The target was a leucine-rich repeat domain-containing protein from Bacteroides sp. CAG:633.

Target sequence: MATRLESVSLPPALRSVEDGAFREIATLCTVTLPDGIQQIGSYAFYRCTRLVTVKSHGTATTYDGIIHEAAFSDCTALQHIALPQSLASLKGWTFSGCEQLKEITLPAHVKEIGDYALRTGFALVTLRFEGKEPPTLSNNALPFLGQLSALIVPQGRTEAYRTRWEAYPSYHNKIKEEG

Starting minibinder sequence: PPHPVIDAGDYRYFFADREANGRPYLLVDVEDKRTDEAYRFRVPADGRDPRSFVPQLKAKAEAQ

Folding the sequences together gives this model.
Amino acid sequence: MATRLESVSLPPALRSVEDGAFREIATLCTVTLPDGIQQIGSYAFYRCTRLVTVKSHGTATTYDGIIHEAAFSDCTALQHIALPQSLASLKGWTFSGCEQLKEITLPAHVKEIGDYALRTGFALVTLRFEGKEPPTLSNNALPFLGQLSALIVPQGRTEAYRTRWEAYPSYHNKIKEEG
Amino acid sequence: PPHPVIDAGDYRYFFADREANGRPYLLVDVEDKRTDEAYRFRVPADGRDPRSFVPQLKAKAEAQ
Repeated sequence: MATRLESVSLPPALRSVEDGAFREIATLCTVTLPDGIQQIGSYAFYRCTRLVTVKSHGTATTYDGIIHEAAFSDCTALQHIALPQSLASLKGWTFSGCEQLKEITLPAHVKEIGDYALRTGFALVTLRFEGKEPPTLSNNALPFLGQLSALIVPQGRTEAYRTRWEAYPSYHNKIKEEG
Repeated sequence: PPHPVIDAGDYRYFFADREANGRPYLLVDVEDKRTDEAYRFRVPADGRDPRSFVPQLKAKAEAQ
């Protein structure tokens, strides 16, 4: 029998999704994050294999939001994710195994990207950075090179990104400016 | 956590648990450190240590 798929809006007052809170929930297809979300815990949506869409409308940048280790790891159906503007840190493995994710936009406040955080799979074509300051990268933070068509950065910021990421020269010719 | 990354020689090996028709398998991305290209293979999820597949996977990646 087909399992009923669910759309969930998290409570507006929620500031943290606890570690593992939706781990392996196979019926979850859409999640809306509350505007004031501050943390998404380790493995919070790990192996939510029917999760297609994560929505966010939060615009605050007065605090440093964190998405913790492997929070969306193996969300193999994930196609659309809107990250909150407060996001400062993506911890390790955050989007590993997101096999259907063709593009992702990192909001301007993002300061660091952890080990393997964007090793989504072979579908990722476009990686967009909204920040004028390039984030720091842990080892192997960027997606696999071969499928990636563009690393989009703000107008005028190509050299800043190449300089910060001098350890990743094979990615430099993928850098393109918004615009 | 995901399977440990195996970093050996010119390649890195990334293993992920997957399932097709109710049967588990390991999806493997083999990244060539010299080129940053990666190749995708499947190996059995039958209880063997994933490290045991490295010689076979290396040979497959080199054949690309």

All structures and effects on binding were predicted by a model rather than measured.

The first trial changed binder arginine 12 to leucine, aspartate 29 to glutamate and arginine 40 to serine. Arg12 had hydrogen-bonded to target Asn140 near target Arg119, Asp29 had rested against target Phe122 and Phe144, and Arg40 had touched Phe122 and formed a salt bridge with target Glu99. The variant came out behind in the prediction. It could not be placed reliably, and no single replacement could be blamed.

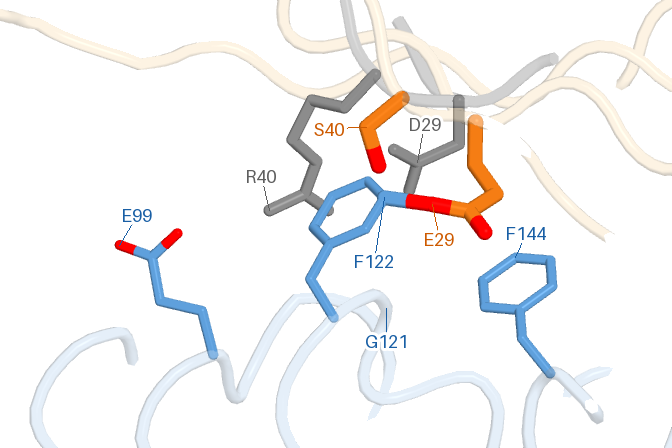
Aspartate 29 to glutamate and arginine 40 to serine, with old side chains gray, new ones orange, and target Glu99, Gly121, Phe122 and Phe144 blue. Dashes in these pictures mark polar contacts in a single prediction; the text follows the consensus of the predictions, so the two can differ.

Trial 2 changed only arginine 40 to asparagine, at the contact with target Glu99 and Phe122. This was predicted to be deleterious. No dependable binding mode emerged; a short, neutral amide probably could not reproduce arginine's contacts.

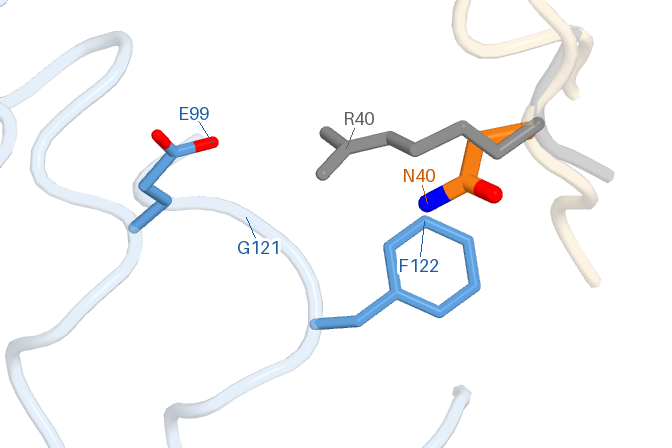
Arginine 40 to asparagine, near target Glu99, Gly121 and Phe122.

Trial 3 altered the same contact, changing arginine 40 to glutamine. The result was a poorer predicted binder. Gln40 only grazed target Phe122 and made no salt bridge, suggesting that arginine's reach or charge mattered in the starting design.

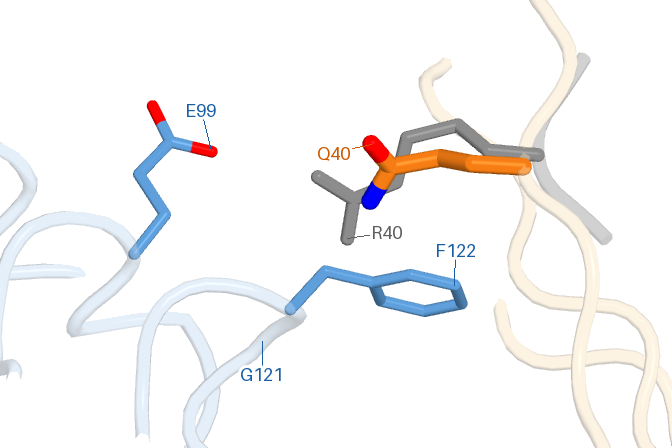
Arginine 40 to glutamine, near target Glu99, Gly121 and Phe122.

Trial 4 combined proline 2 to glutamate, phenylalanine 14 to histidine and arginine 18 to tyrosine. Pro2 had lacked a stable contact, Phe14 had lain against target Tyr116 and Phe144, and Arg18 had touched target Thr76 while pairing with target Asp74 and Glu99. The variant fell far behind in the prediction. Its placement was uncertain, and the three effects could not be separated.

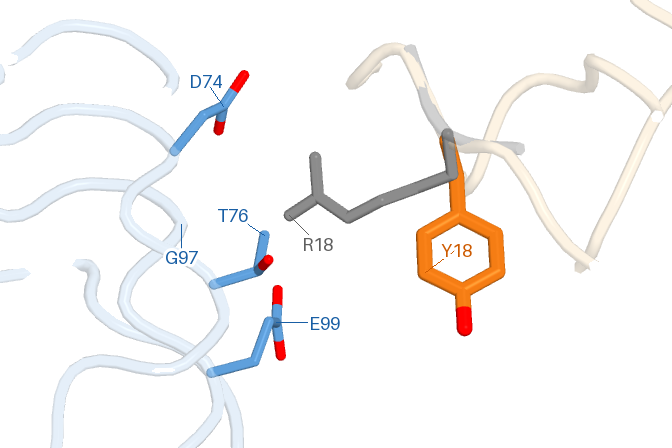
Arginine 18 to tyrosine, overlaid on the earlier pose, with target Asp74, Thr76, Gly97 and Glu99.

Trial 5 changed aspartate 29 to tryptophan, beside target Phe122 and Phe144. The replacement was expected to help, and this design became the incumbent. Trp29 lay against both rings and target Gly121, hydrogen-bonding to that glycine's backbone. An indole probably suited this aromatic patch better than a carboxylate. Binder Pro2 also reached target Tyr43 and binder Arg18 bonded to the backbone of target Gly97, although Arg40 lost its salt bridge.

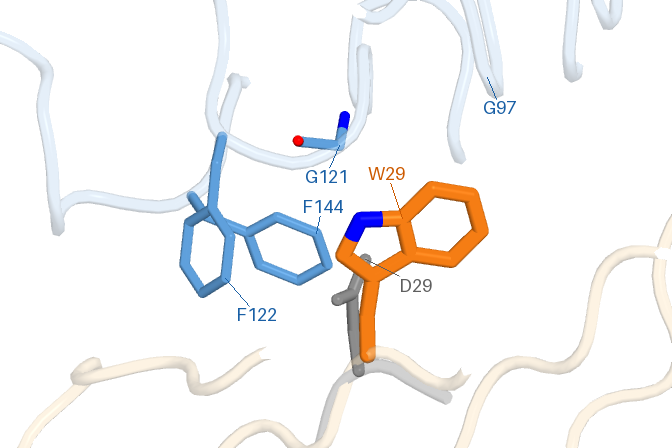
Aspartate 29 to tryptophan, with target Gly97, Gly121, Phe122 and Phe144.

Trial 6 changed arginine 18 to tyrosine alone. Arg18 had engaged target Asp74, Thr76, Gly97 and Glu99. The replacement was predicted to be neutral and was not kept. Tyr18 and binder Leu27 now met target Phe122, which binder Ala38 left, and binder Asp36 settled against target Ser170. These new contacts may have offset the lost salt bridges.

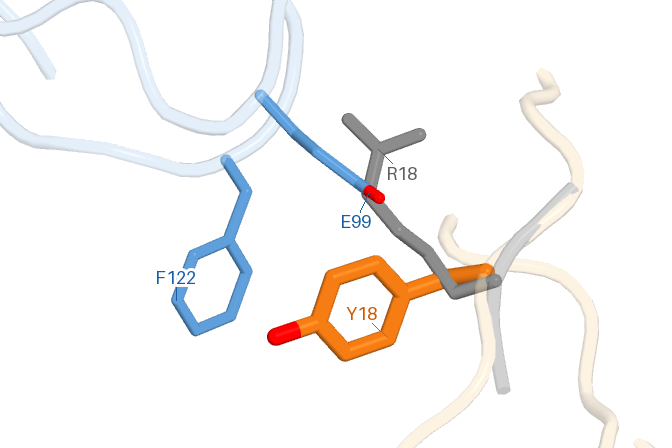
Arginine 18 to tyrosine, with the old binder overlaid on the new pose beside target Glu99 and Phe122.

Trial 7 changed leucine 27 to isoleucine, at a position that only brushed target Glu99. By the model, the variant was much less likely to bind. Ile27 made the same faint contact, while binder Pro2 lost target Tyr43. The contacts did not explain so large an effect.

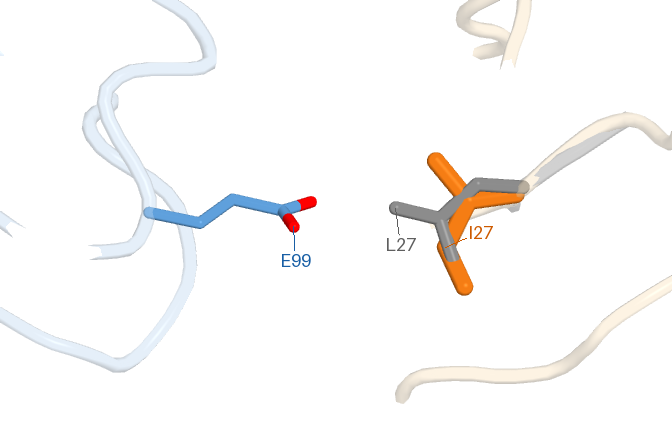
Leucine 27 to isoleucine, beside target Glu99.

Trial 8 changed proline 1 to methionine, where the proline had rested on target Trp93. This was expected to hurt considerably. The model found no reliable arrangement; proline's rigid ring may have helped seat the binder's N-terminus.

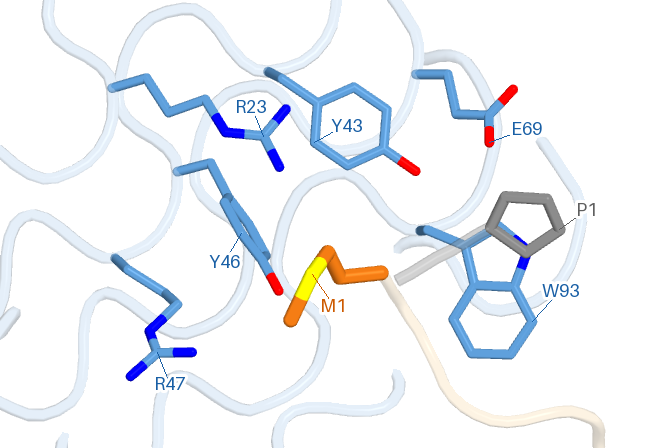
Proline 1 to methionine, overlaid on the earlier pose, with target residues including Tyr43, Tyr46 and Trp93.

Trial 9 changed arginine 12 to glutamine. Arg12 had bonded to target Asn140 while sitting close to the similarly charged target Arg119. The variant came out ahead in the prediction and became the incumbent. Gln12 hydrogen-bonded to target Tyr116 instead, and its neutral side chain plausibly relieved the repulsion.

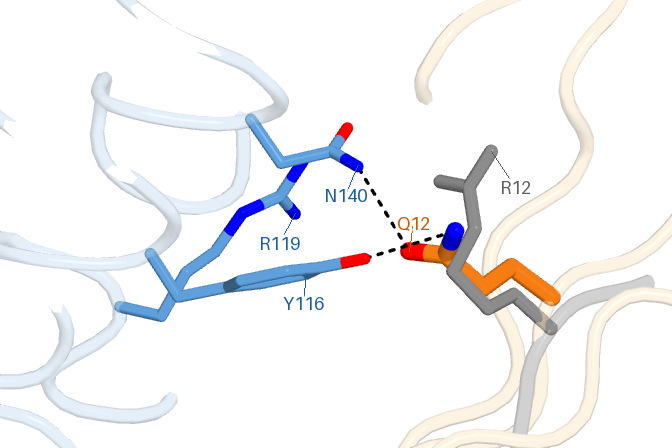
Arginine 12 to glutamine, with target Tyr116, Arg119 and Asn140.

Trial 10 combined histidine 3 to glutamate, glutamate 31 to aspartate and arginine 40 to alanine. His3 had touched target Trp93 and hydrogen-bonded to target Asp74 and Ser96. Glu31 had paired with target Arg119 and touched target Phe144, and Arg40 had leaned on target Phe122. The combination was predicted to be strongly deleterious. No trustworthy complex resulted. Repulsion from Asp74 and the reduced reach at positions 31 and 40 were all possible causes.

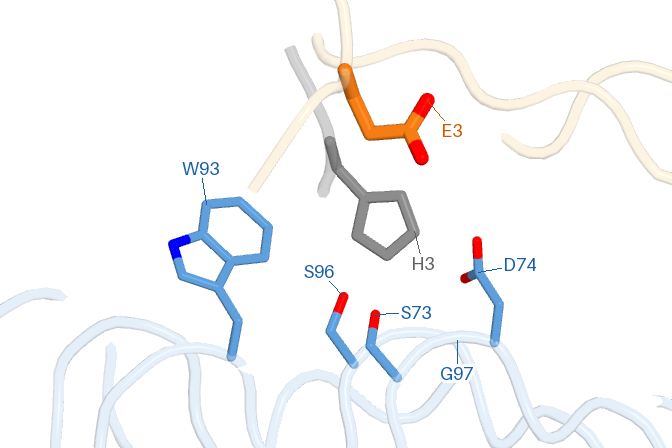
Histidine 3 to glutamate, with target Ser73, Asp74, Trp93, Ser96 and Gly97.

Trial 11 changed glutamine 56 to glutamate, at a helix position with no lasting target contact. The prediction was essentially unchanged, and the incumbent stayed. Glu56 likewise found no partner, probably explaining the indifference.

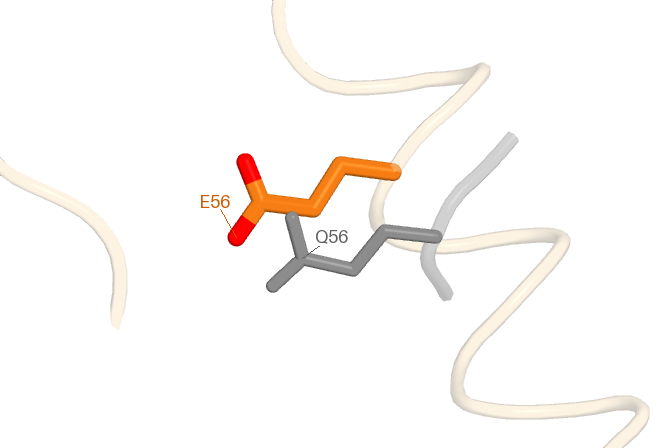
Glutamine 56 to glutamate, with no target residue near enough to draw.

Trial 12 changed glutamate 31 to tyrosine, where the glutamate had formed a salt bridge with target Arg119 and touched target Phe144. This gave a far poorer predicted binder. Tyr31 contacted target Phe122 and Phe144, but the salt bridge vanished, and binder Pro2 lost target Tyr43, Ala70 and Ser73. Aromatic contact apparently could not substitute for the charge pair.

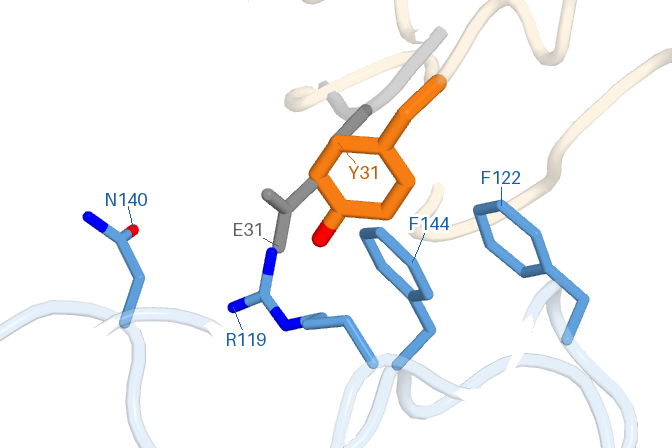
Glutamate 31 to tyrosine, with target Arg119, Phe122, Asn140 and Phe144.

Trial 13 combined phenylalanine 14 to methionine, aspartate 36 to threonine and glutamate 37 to leucine. Phe14 had contacted target Trp93, Tyr116 and Arg119; Asp36 had touched target Leu145 and bonded to target Ser170; Glu37 had lacked a consistent partner. The variant was less likely to bind, by the model. Met14 kept those contacts and added target Phe144, but Thr36 only skimmed the surface, Leu37 grazed target Gly146, and binder Pro2 lost the same contacts as in trial 12. The missing Ser170 hydrogen bond may have contributed, though no replacement was isolated.

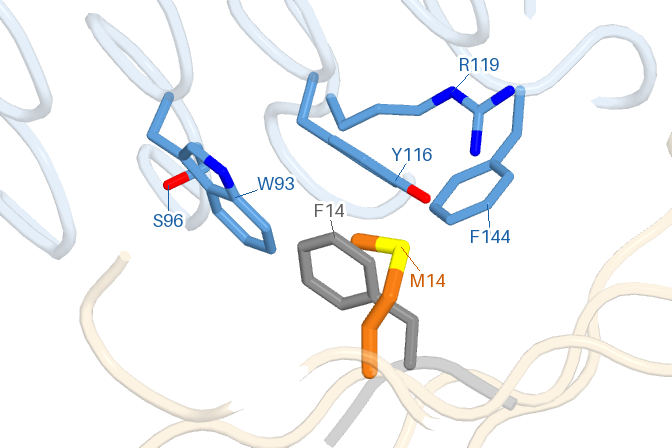
Phenylalanine 14 to methionine, with target Trp93, Ser96, Tyr116, Arg119 and Phe144.

Trial 14 changed histidine 3 to tyrosine, at the contact with target Asp74, Trp93 and Ser96. It came out far behind in the prediction. Tyr3 retained Trp93 and the Ser96 hydrogen bond but lost Asp74. Binder Pro2 also lost target Tyr43, and binder Arg18 its bond to target Gly97. The compact imidazole probably bridged its polar partners in a way the longer phenol could not.

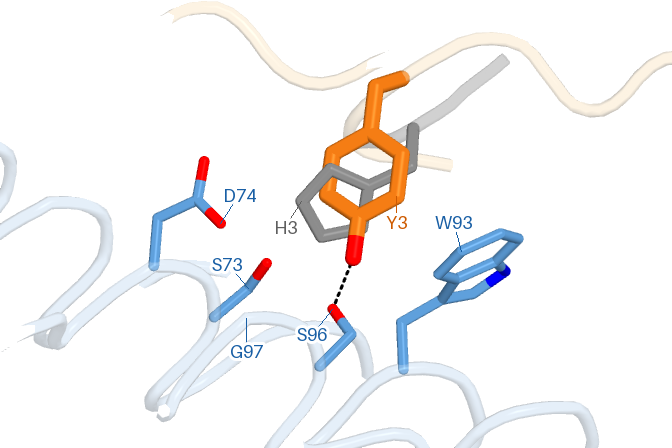
Histidine 3 to tyrosine, with target Ser73, Asp74, Trp93, Ser96 and Gly97.

Trial 15 repeated leucine 27 to isoleucine, now alongside Gln12, with the leucine still just brushing target Glu99. It was predicted to be neutral and was not retained. Ile27 made no persistent contact, and the contrast with trial 7 remained unexplained. Gln12 lost its bond to target Tyr116 without evident cost, suggesting that its earlier benefit came mainly from removing a charge.

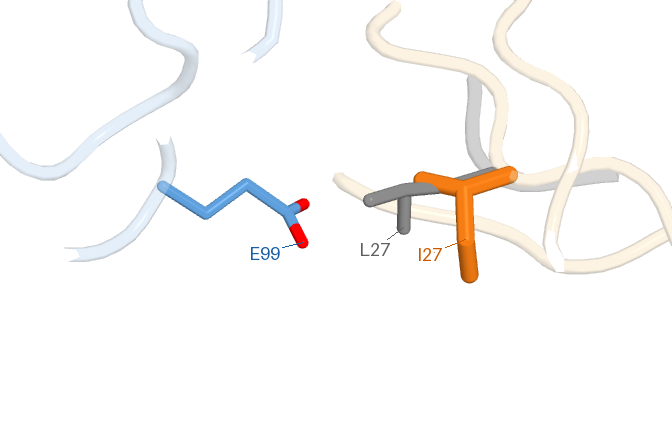
Leucine 27 to isoleucine, near target Glu99.

Trial 16 combined alanine 20 to valine, leucine 27 to lysine and glutamate 37 to arginine. Leu27 had grazed target Glu99, while the other two had no stable contacts. The set was predicted to be beneficial and replaced the incumbent. Lys27 formed a salt bridge with Glu99, whereas Val20 and Arg37 remained unengaged. That bridge was a plausible cause, but lysine was never tested alone.

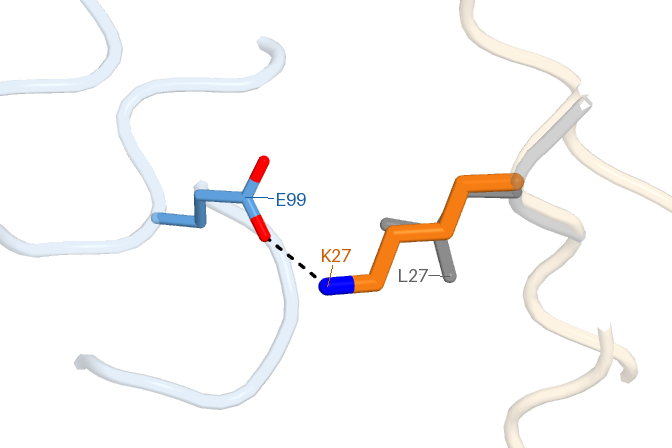
Leucine 27 to lysine, beside target Glu99.

This design was the best overall, carrying Gln12, Val20, Lys27, Trp29 and Arg37. It was a far better predicted binder than the start, with a confidently modelled interface.

Final sequence: PPHPVIDAGDYQYFFADREVNGRPYLKVWVEDKRTDRAYRFRVPADGRDPRSFVPQLKAKAEAQ

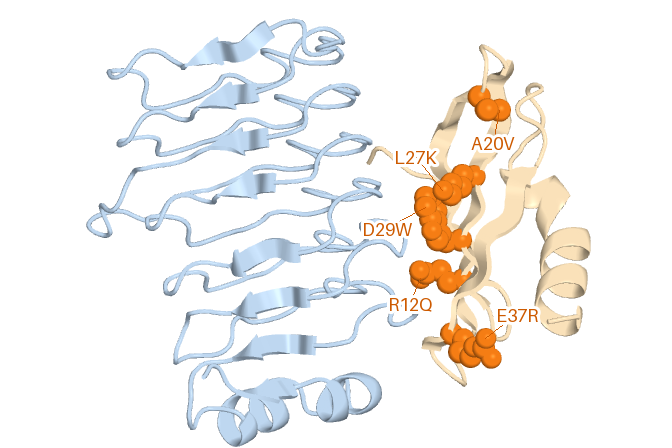
The final complex, with the target pale blue, the binder pale orange and side chains that differ from the start as orange spheres.

The predictions favored a binder that covered the target's aromatic residues and complemented the charges around them. Binder position 29 suited a large aromatic against target Phe122 and Phe144, while binder Val5 and Phe14 covered target Trp93 and Tyr116. At the binder's N-terminus, Pro1 and Pro2 lay against aromatic rings and His3 linked target Asp74 and Ser96. Near target Arg119, the model preferred glutamate at binder position 31 and neutral glutamine at 12. Basic side chains at 18 and 27 met the acidic patch of target Asp74 and Glu99, although tyrosine was tolerated at 18, and binder Asp36 bonded to target Ser170. The predictions disfavored arginine at position 12, methionine at 1, tyrosine at 3 or 31 and, at least in the starting design, amides in place of Arg40.